The target is a transcriptional regulator from Eubacteriales, or possibly one domain of it.

Target sequence: MSEYLTEWFQGFEKGINSLDQKAKESFFYSCGRNCVEIGVKKVYEELYIDSGKKLDTFFLRLNEMKTVGGEIVNPGKVYDITFSHCVCELHRQGYIHSDCICECSRQSIIHVMKSLEPELQMQVDKISTVLGGGKECRFRISIEEDA

Starting minibinder: GPAVEYMVEQLEKLKEIVRKHYEGEELKIILMVLEGYINLAKAKGPEAILSFIRNGKEFFEKKGDDEAAEFLEDLLNQ

In silico complex, binder last:
């Protein structure tokens, strides 16, 4: 435990909250990638292969995991990934309690989805977060058709 | 530009200072924060990270890491 790291992240919140969305994405890009590269990205990749590389199947099979859920919002087009509680390691370790970190989670999901389907264009939207006062964390993945 | 490239270069040097001074989970978190500074400087320019640098300098001062704190102080005086 480092009370000085907690203080460092408290100083972040004001600065982060003043950034536009593109700046937040840039700030948290490495955080998001690093969070999943440790191991959980491989778990998702294996599940995707076991799902026959079908997104509908993959999102339904997320419900087989602990603390993670999946929902088909529109078959082949729109999916939700859910977390029953905040899974951010910085929050779990007690360093940050503000939803300013939730962009890290959004970036993590982007990194995972790009590893599963490098050729498809996808948009990930933050629908709700526990740190933002929601019942669960929910992110929406939309498959973008070419323009 | 040259100002962004200079800031990024300096923050990469700070990451090497930090690698000498910290280990384990603390090192990993400090490096992650510094990567955030670098990415923000690339996206919005070095002026956008000055408040973050000041915040980081305070962290290193409280840790007693004079080398890292002075490094950041020098960046603020650019």
């Amino acid at each position: 435990m480092s009370e000085y790291l907690t203080e460092w992240f408290q100083g972040f919140e004001k600065g982060i909250n003043s950034l536009d969305q593109k700046a937040k994405e840039s700030f948290f890009y490495s955080c998001g990638r690093n969070c999943v590269e440790i191991g959980v990205k491989k778990v998702y990749e294996e599940l995707y292969i076991d799902s026959g590389k079908k997104l509908d199947t993959f999102f339904l099979r997320l419900n087989e995991m602990k603390t993670v859920g999946g929902e088909i919002v529109n078959p082949g087009k729109v999916y939700d990934i859910t977390f029953s509680h905040c899974v951010c390691e910085l929050h779990r370790q007690g360093y940050i309690h503000s939803d300013c970190i939730c962009e890290c989670s959004r970036q993590s999901i982007i990194h995972v989805m790009k590893s599963l389907e490098p050729e498809l264009q996808m948009q990930v939207d933050k629908i709700s977060t526990v740190l933002g006062g929601g019942k669960e964390c929910r992110f929406r993945i939309s498959i973008e058709e070419d323009a | 530009g040259p100002a962004v490239e200079y800031m990024v270069e300096q923050l990469e040097k700070l990451k090497e200072i930090v690698r000498k001074h910290y280990e384990g989970e603390e090192l990993k978190i400090i490096l992650m924060v510094l990567e955030g500074y670098i990415n923000l400087a690339k996206a919005k320019g070095p002026e956008a990270i000055l408040s973050f640098i000041r915040n980081g300098k305070e962290f290193f001062e409280k840790k007693g890491d004079d080398e890292a704190a002075e490094f950041l102080e020098d960046l603020l005086n650019q």

Every structure and outcome below is a prediction from a structural model, plausible but not verified by experiment.

## Step 1: E25S/Y37F

With E25S/Y37F in the binder's second helix, predicted affinity falls relative to the starting design, which remains the template. E25 lies close to the like charge of target E89, and serine removes that pairing without finding a lasting partner. Y37 hydrogen-bonds to target W8 and rests against target F27. Phenylalanine has no hydroxyl, so the bond goes, though its ring lies among the target's W8, F12 and F27. Binder E26 also picks up a hydrogen bond to target S2. The lost bond to W8 may matter, but the two swaps cannot be separated here.

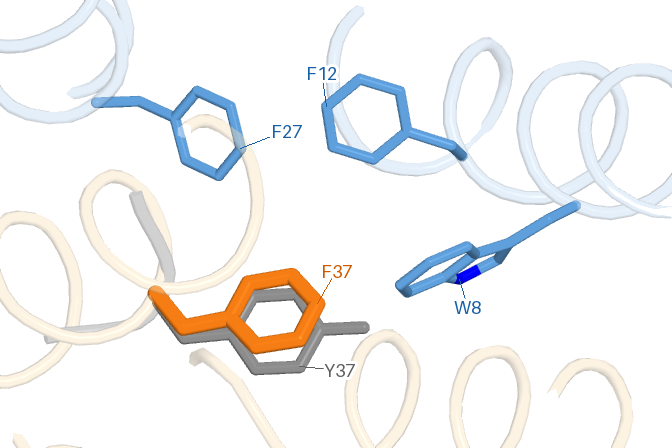
Y37F beside target W8, F12 and F27, with the old side chain in gray, the new one in orange and the target's residues in blue. These views use one predicted model apiece and draw its polar contacts as dashes; the discussion ignores those that don't recur across predictions.

## Step 2: E25S/E26D/I29A/K63V

The swaps are E25S/E26D/I29A in helix 2 and K63V in helix 3, and the modelled interface improves. This time S25 touches target Q93 and hydrogen-bonds to target Y95. Where E26 only grazed the target's S2 and L5, the shorter D26 sits against M1 and L5 and bonds to Y95 through both side chain and backbone. A29 keeps the isoleucine's contacts with target F9 and Y95 but gives up L5 and L90, and binder I30 now reaches L5. V63 adds target M1 to the lysine's contact with Y4.

Smaller side chains may let this end of helix 2 settle near Y95, although no single swap can take the credit. All four are carried forward in the new template.

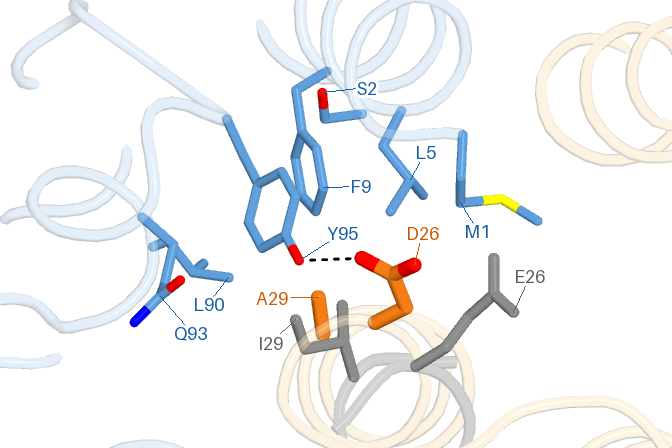
I29A and E26D with target M1, S2, L5, F9, L90, Q93 and Y95.

## Step 3: A29T/I30T/A43I/F59Q

After A29T/I30T/A43I/F59Q the binder is far less likely to bind, by the model, which can no longer place it reliably. In the template, binder A29 meets target F9 and Y95, I30 meets L5 and W8, and A43 just brushes S26. F59, on helix 3, covers the target's M1, Y4, L5 and W8. Three of the swaps put polar groups against this largely hydrophobic surface, a plausible cause, but there are no trustworthy new contacts to check it against. The template stands.

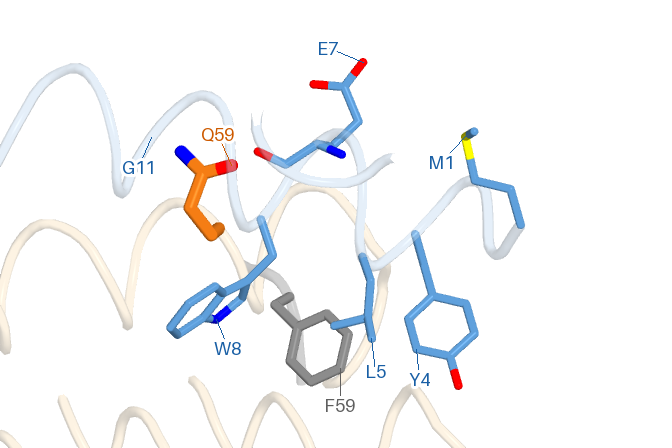
F59Q with target M1, Y4, L5, E7, W8 and G11.

## Step 4: Y37F/L40Q/K44T/N55Q

Y37F/L40Q/K44T/N55Q is computed to be strongly unfavorable and is dropped. The position of the binder becomes uncertain, so only the old contacts can guide us. Besides removing the Y37 hydroxyl, the set puts an amide where L40 nestles against target L19, A23 and F27. It takes away the charge that pairs K44 with target D20, and it lengthens N55, which bonds to the backbone of target W8 and lies against G11. Any of these could contribute.

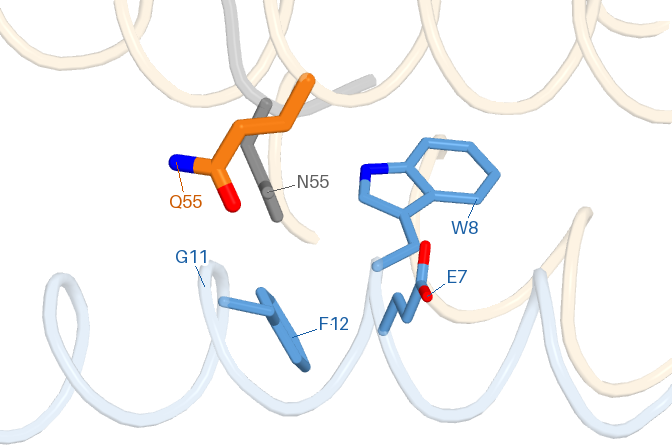
N55Q with target E7, W8, G11 and F12.

## Step 5: E5R/K28R

Predicted affinity rises with E5R/K28R, and both swaps join the template. Binder position 5, on helix 1, stays out of contact with the target as either residue. K28, on helix 2, also has no regular partner, but R28 forms a salt bridge with target E89. Arginine's long reach and broad guanidinium group suit a carboxylate at the edge of an interface. The bridge is the natural explanation, though E5R could help through overall charge or the binder's own fold.

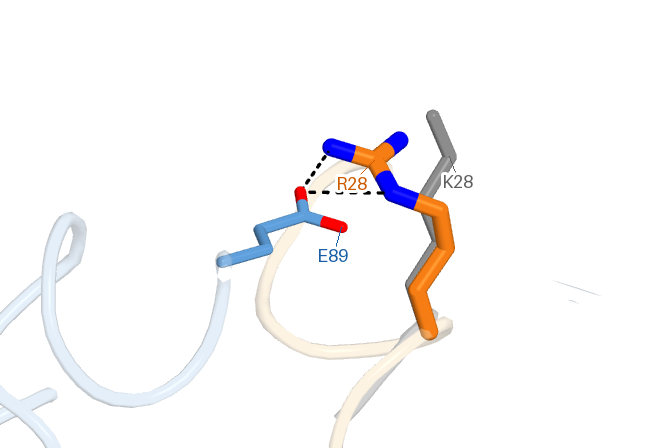
K28R and target E89.

## Step 6: S25N/A29P/A43L/F59L

With S25N/A29P/A43L/F59L the modelled interface deteriorates sharply, and the template is kept. The binder shifts on the target. N25 loses the serine's bonds to target Q93 and Y95, P29 touches Y95 but no longer F9, and L59 retains only W8 from the patch that phenylalanine covered. Binder D26 loses target M1 and its backbone bond to Y95, and binder L40 leaves target F27.

There are gains: L43 reaches the target's K22, A23 and S26, and the backbone of binder N39 bonds to S26. They evidently do not compensate. Proline, lacking a backbone NH, may distort helix 2, and leucine offers less surface than the ring it replaces.

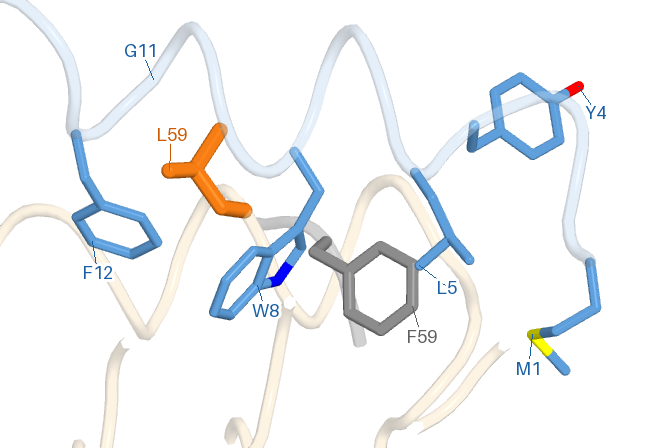
F59L with target M1, Y4, L5, W8, G11 and F12.

## Step 7: F52H/F59I

F52H/F59I, both in helix 3, makes binding much less likely by the model, and neither swap is kept. No dependable placement emerges. Binder F52 normally lies over target G15 and against I16, L19 and F27. A glycine leaves a shallow hollow on a helix that a flat, nonpolar ring can fill, and histidine is smaller and more polar. Isoleucine at 59 stays hydrophobic but is branched and shorter, so it probably cannot span the target's M1, Y4, L5 and W8. How the two share the blame is unknown.

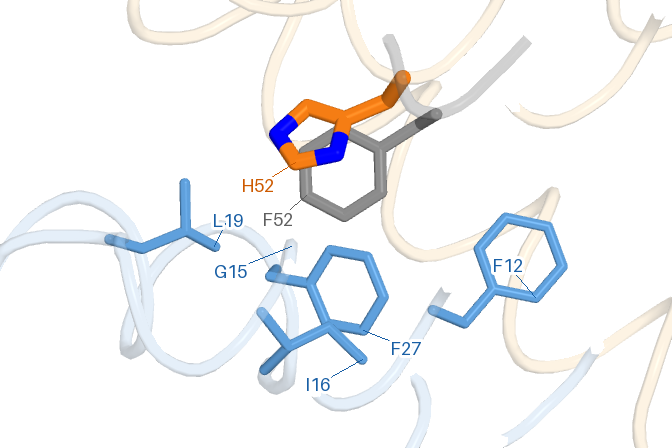
F52H with target F12, G15, I16, L19 and F27.

## Step 8: N55Y

The lone swap N55Y lowers predicted affinity, so asparagine stays. N55 uses its side chain to bond to the backbone of target W8 while lying against W8 and G11. Tyrosine still touches G11, but the bond to W8 now comes from its own backbone. Binder F60 loses touch with W8, while binder S25 gains contact with target Y95. The inference is that a compact amide fits this close approach between helices better than a bulky ring.

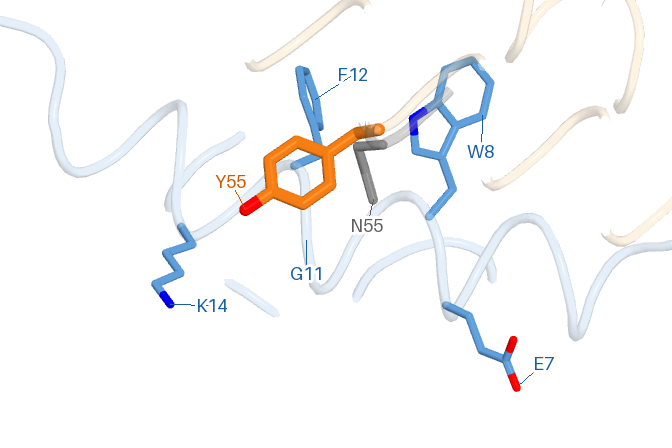
N55Y with target E7, W8, G11, F12 and K14.

## Step 9: Y37W

For Y37W, predicted affinity climbs steeply, and tryptophan enters the template. The tyrosine hydrogen-bonded to target W8 and leaned on F27, whereas W37 makes nonpolar contact with both. Binder E35 meanwhile loses its contact with target S30.

These changes alone hardly account for so large a gain. Probably the broader indole fills the space between the two target rings more completely. The tyrosine's hydrogen bond is dispensable, then, and the results with phenylalanine may reflect its smaller size or the swaps that came with it.

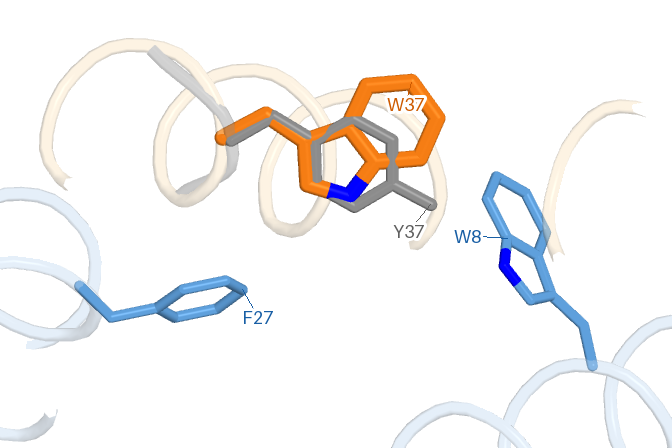
Y37W with target W8 and F27.

## Step 10: N55I/K62W

The pair N55I/K62W is computed to be highly unfavorable and is set aside. I55 touches target G11 and F12 but cannot make the asparagine's bond to the W8 backbone. W62 lies against target Y4 and E7, giving up the lysine's salt bridge with E7. Binder W37 and F52 gain target F12, and E35 regains S30, but F52 loses L19 and F59 loses M1. Trading well-matched polar interactions for hydrophobic bulk seems a poor bargain along this side of helix 3.

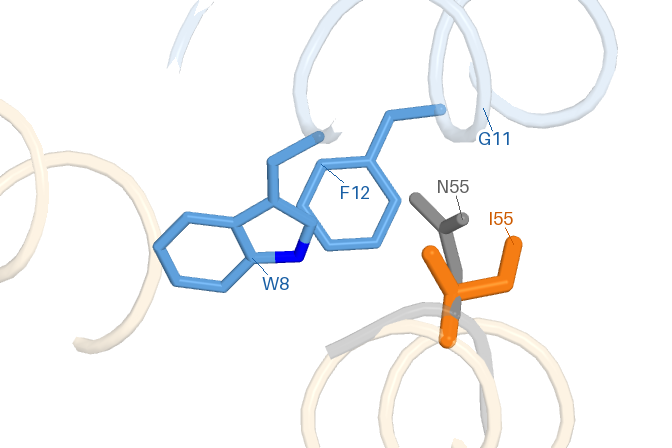
N55I with target W8, G11 and F12.

## Step 11: S25W/G36M/F52S/N55F

S25W/G36M/F52S/N55F leaves the modelled interface much worse, and the template is unchanged. W25 rests on target E89 instead of bonding to Q93 and Y95. The R28 salt bridge and the D26 backbone bond to Y95 disappear too. S52 no longer engages the target, and F55 only skims W8.

M36, replacing a glycine that scarcely met target F27, reaches F12, G15, I16 and F27, much of the site that binder F52 vacates. Binder M32 gains target I101, and E35 and N39 gain F27, while V33 loses F12. Filling the hollow from helix 2 does not rescue this combination, though G36M is never tested alone.

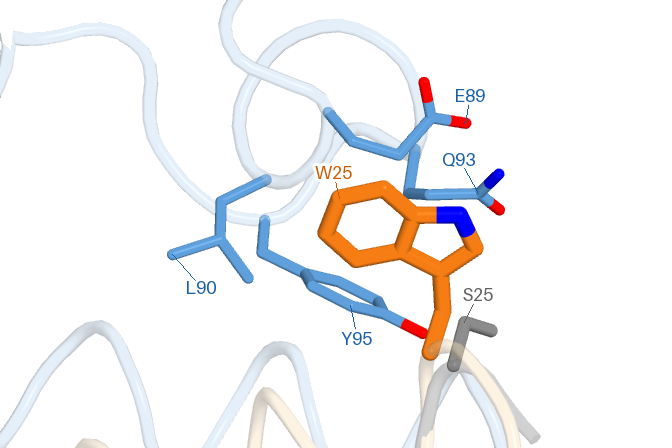
S25W with target E89, L90, Q93 and Y95.

## Step 12: R19F/F52I

Predicted affinity drops a long way with R19F/F52I, which is not retained. Binder position 19, on helix 1, is clear of the target before and after. I52 holds none of the phenylalanine's contacts with target G15, I16, L19 and F27. Nearby, binder N55 loses G11 and exchanges its bond to the W8 backbone for another bond to that residue. Position 52 is the likelier cause, suggesting that hydrophobicity without the ring's reach is insufficient, but R19F could also affect the fold.

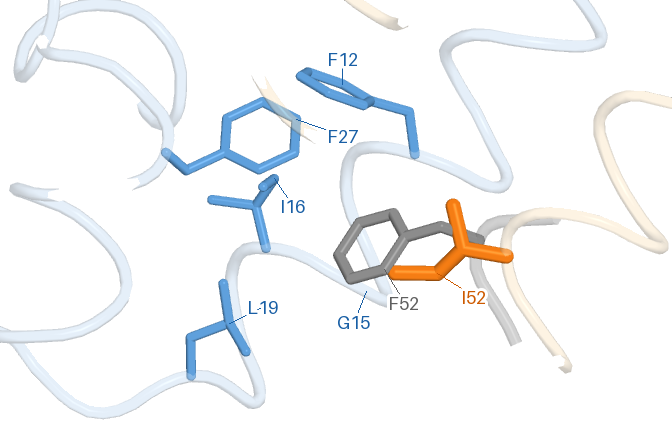
F52I with target F12, G15, I16, L19 and F27.

## Step 13: K44M

K44M, at the far end of helix 2, leaves predicted affinity essentially unchanged, and the template keeps its lysine. Methionine preserves the contact with target A23 but loses the salt bridge to D20. That bridge appears to add little, perhaps because water competes well for charges at the rim. This also makes the lost charge at 44 an unlikely main cause in step 4.

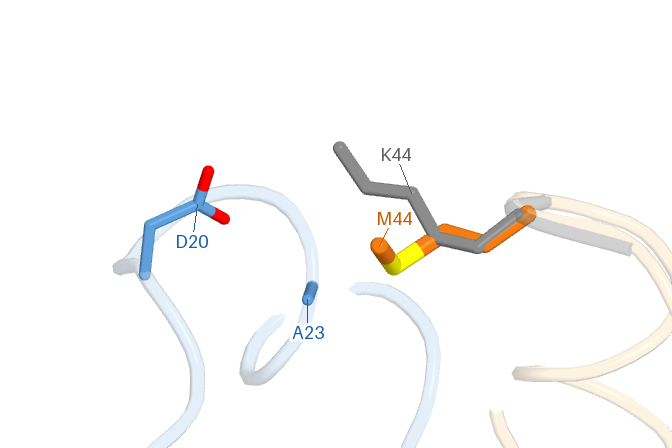
K44M with target D20 and A23.

## Step 14: N55E/G56I

By the model, N55E/G56I is far less likely to bind, and it goes no further. E55 bonds to target W8 only through its own backbone and no longer lies against W8 or G11. I56 makes real contact with W8, which the glycine only approached. Yet binder I30 loses W8, and binder F52 loses target I16 and L19. The added side chain may wedge the helices apart, although the glutamate could be just as responsible.

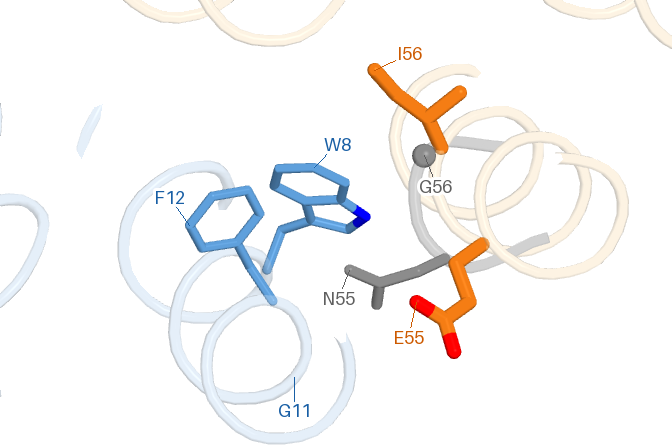
N55E and G56I with target W8, G11 and F12.

## Step 15: S25N/F52L

Under S25N/F52L the modelled interface deteriorates badly, so the template holds. N25 still touches target Q93 and Y95 but bonds only to Q93, and the bridge from binder R28 to target E89 breaks. L52 reaches G15 alone, falling short of the target's I16, L19 and F27. As in step 12, binder N55 loses G11 and its bond to the W8 backbone, hinting that F52 helps seat that stretch of helix 3.

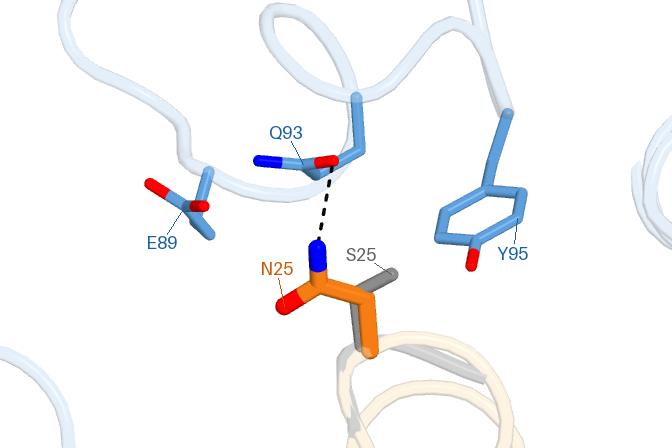
S25N with target E89, Q93 and Y95.

## Step 16: I30L/M32F

I30L/M32F, in helix 2, brings a large fall in predicted affinity and is discarded. L30 touches target L5 and W8, just as isoleucine does. F32 keeps the methionine's contacts with target F12, C31 and L90 but exchanges F9 for F28. Binder F52 gains target F12, and binder S25 loses its bond to Q93. Such modest changes do not clearly explain the result. A flexible methionine may simply fit this pocket better than a rigid ring.

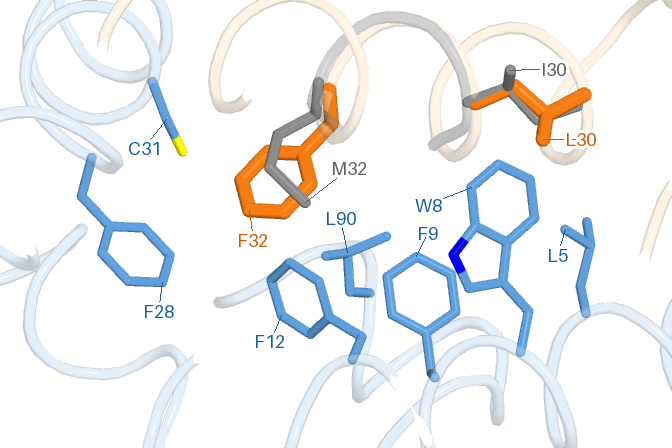
M32F and I30L with target L5, W8, F9, F12, F28, C31 and L90.

## The best design and what the target wants

The best design is the template from step 9, carrying E5R/E25S/E26D/K28R/I29A/Y37W/K63V. Its interface is confidently predicted, and by the model it is far more likely to bind than the starting design.

Final sequence: GPAVRYMVEQLEKLKEIVRKHYEGSDLRAILMVLEGWINLAKAKGPEAILSFIRNGKEFFEKVGDDEAAEFLEDLLNQ

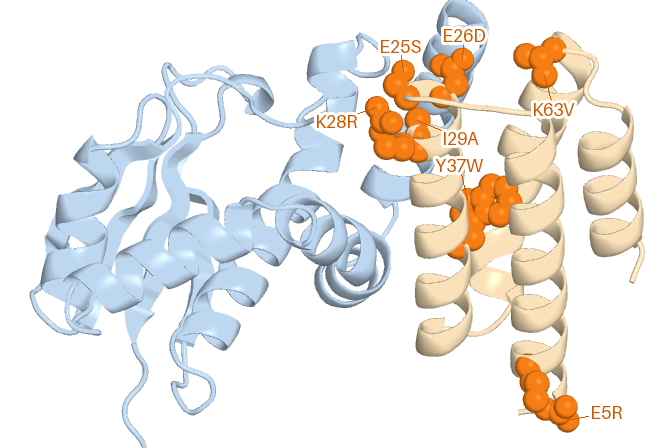
The whole final complex, with the target in pale blue, the binder in pale orange and the side chains that differ from the start as orange spheres.

The predictions favor a binder that covers the target's hydrophobic face around L5, W8, F9, F12 and F27 using helices 2 and 3. The clearest preference is tryptophan at binder position 37, against target W8 and F27. Binder I30, M32, V33 and L40 fill out this core, with F52 over target G15 and F59 across M1, Y4, L5 and W8. Every design that replaces either phenylalanine fares far worse in the model, although always with other swaps present.

Around the core, the model favors compact residues and well-placed polar groups. Binder S25, D26 and A29 gather at target Y95, V63 meets M1 and Y4, and N55 bonds to the W8 backbone. Binder R28 and K62 pair with target E89 and E7, while the charge at binder position 44 appears optional.

The predictions argue against polar residues in the core, smaller side chains at binder positions 52 and 59, and extra bulk at 25, 55 and 56. Proline in helix 2 and a ring at 32 are also suspect. Of these cautions, only the one against tyrosine at 55 rests on an isolated swap.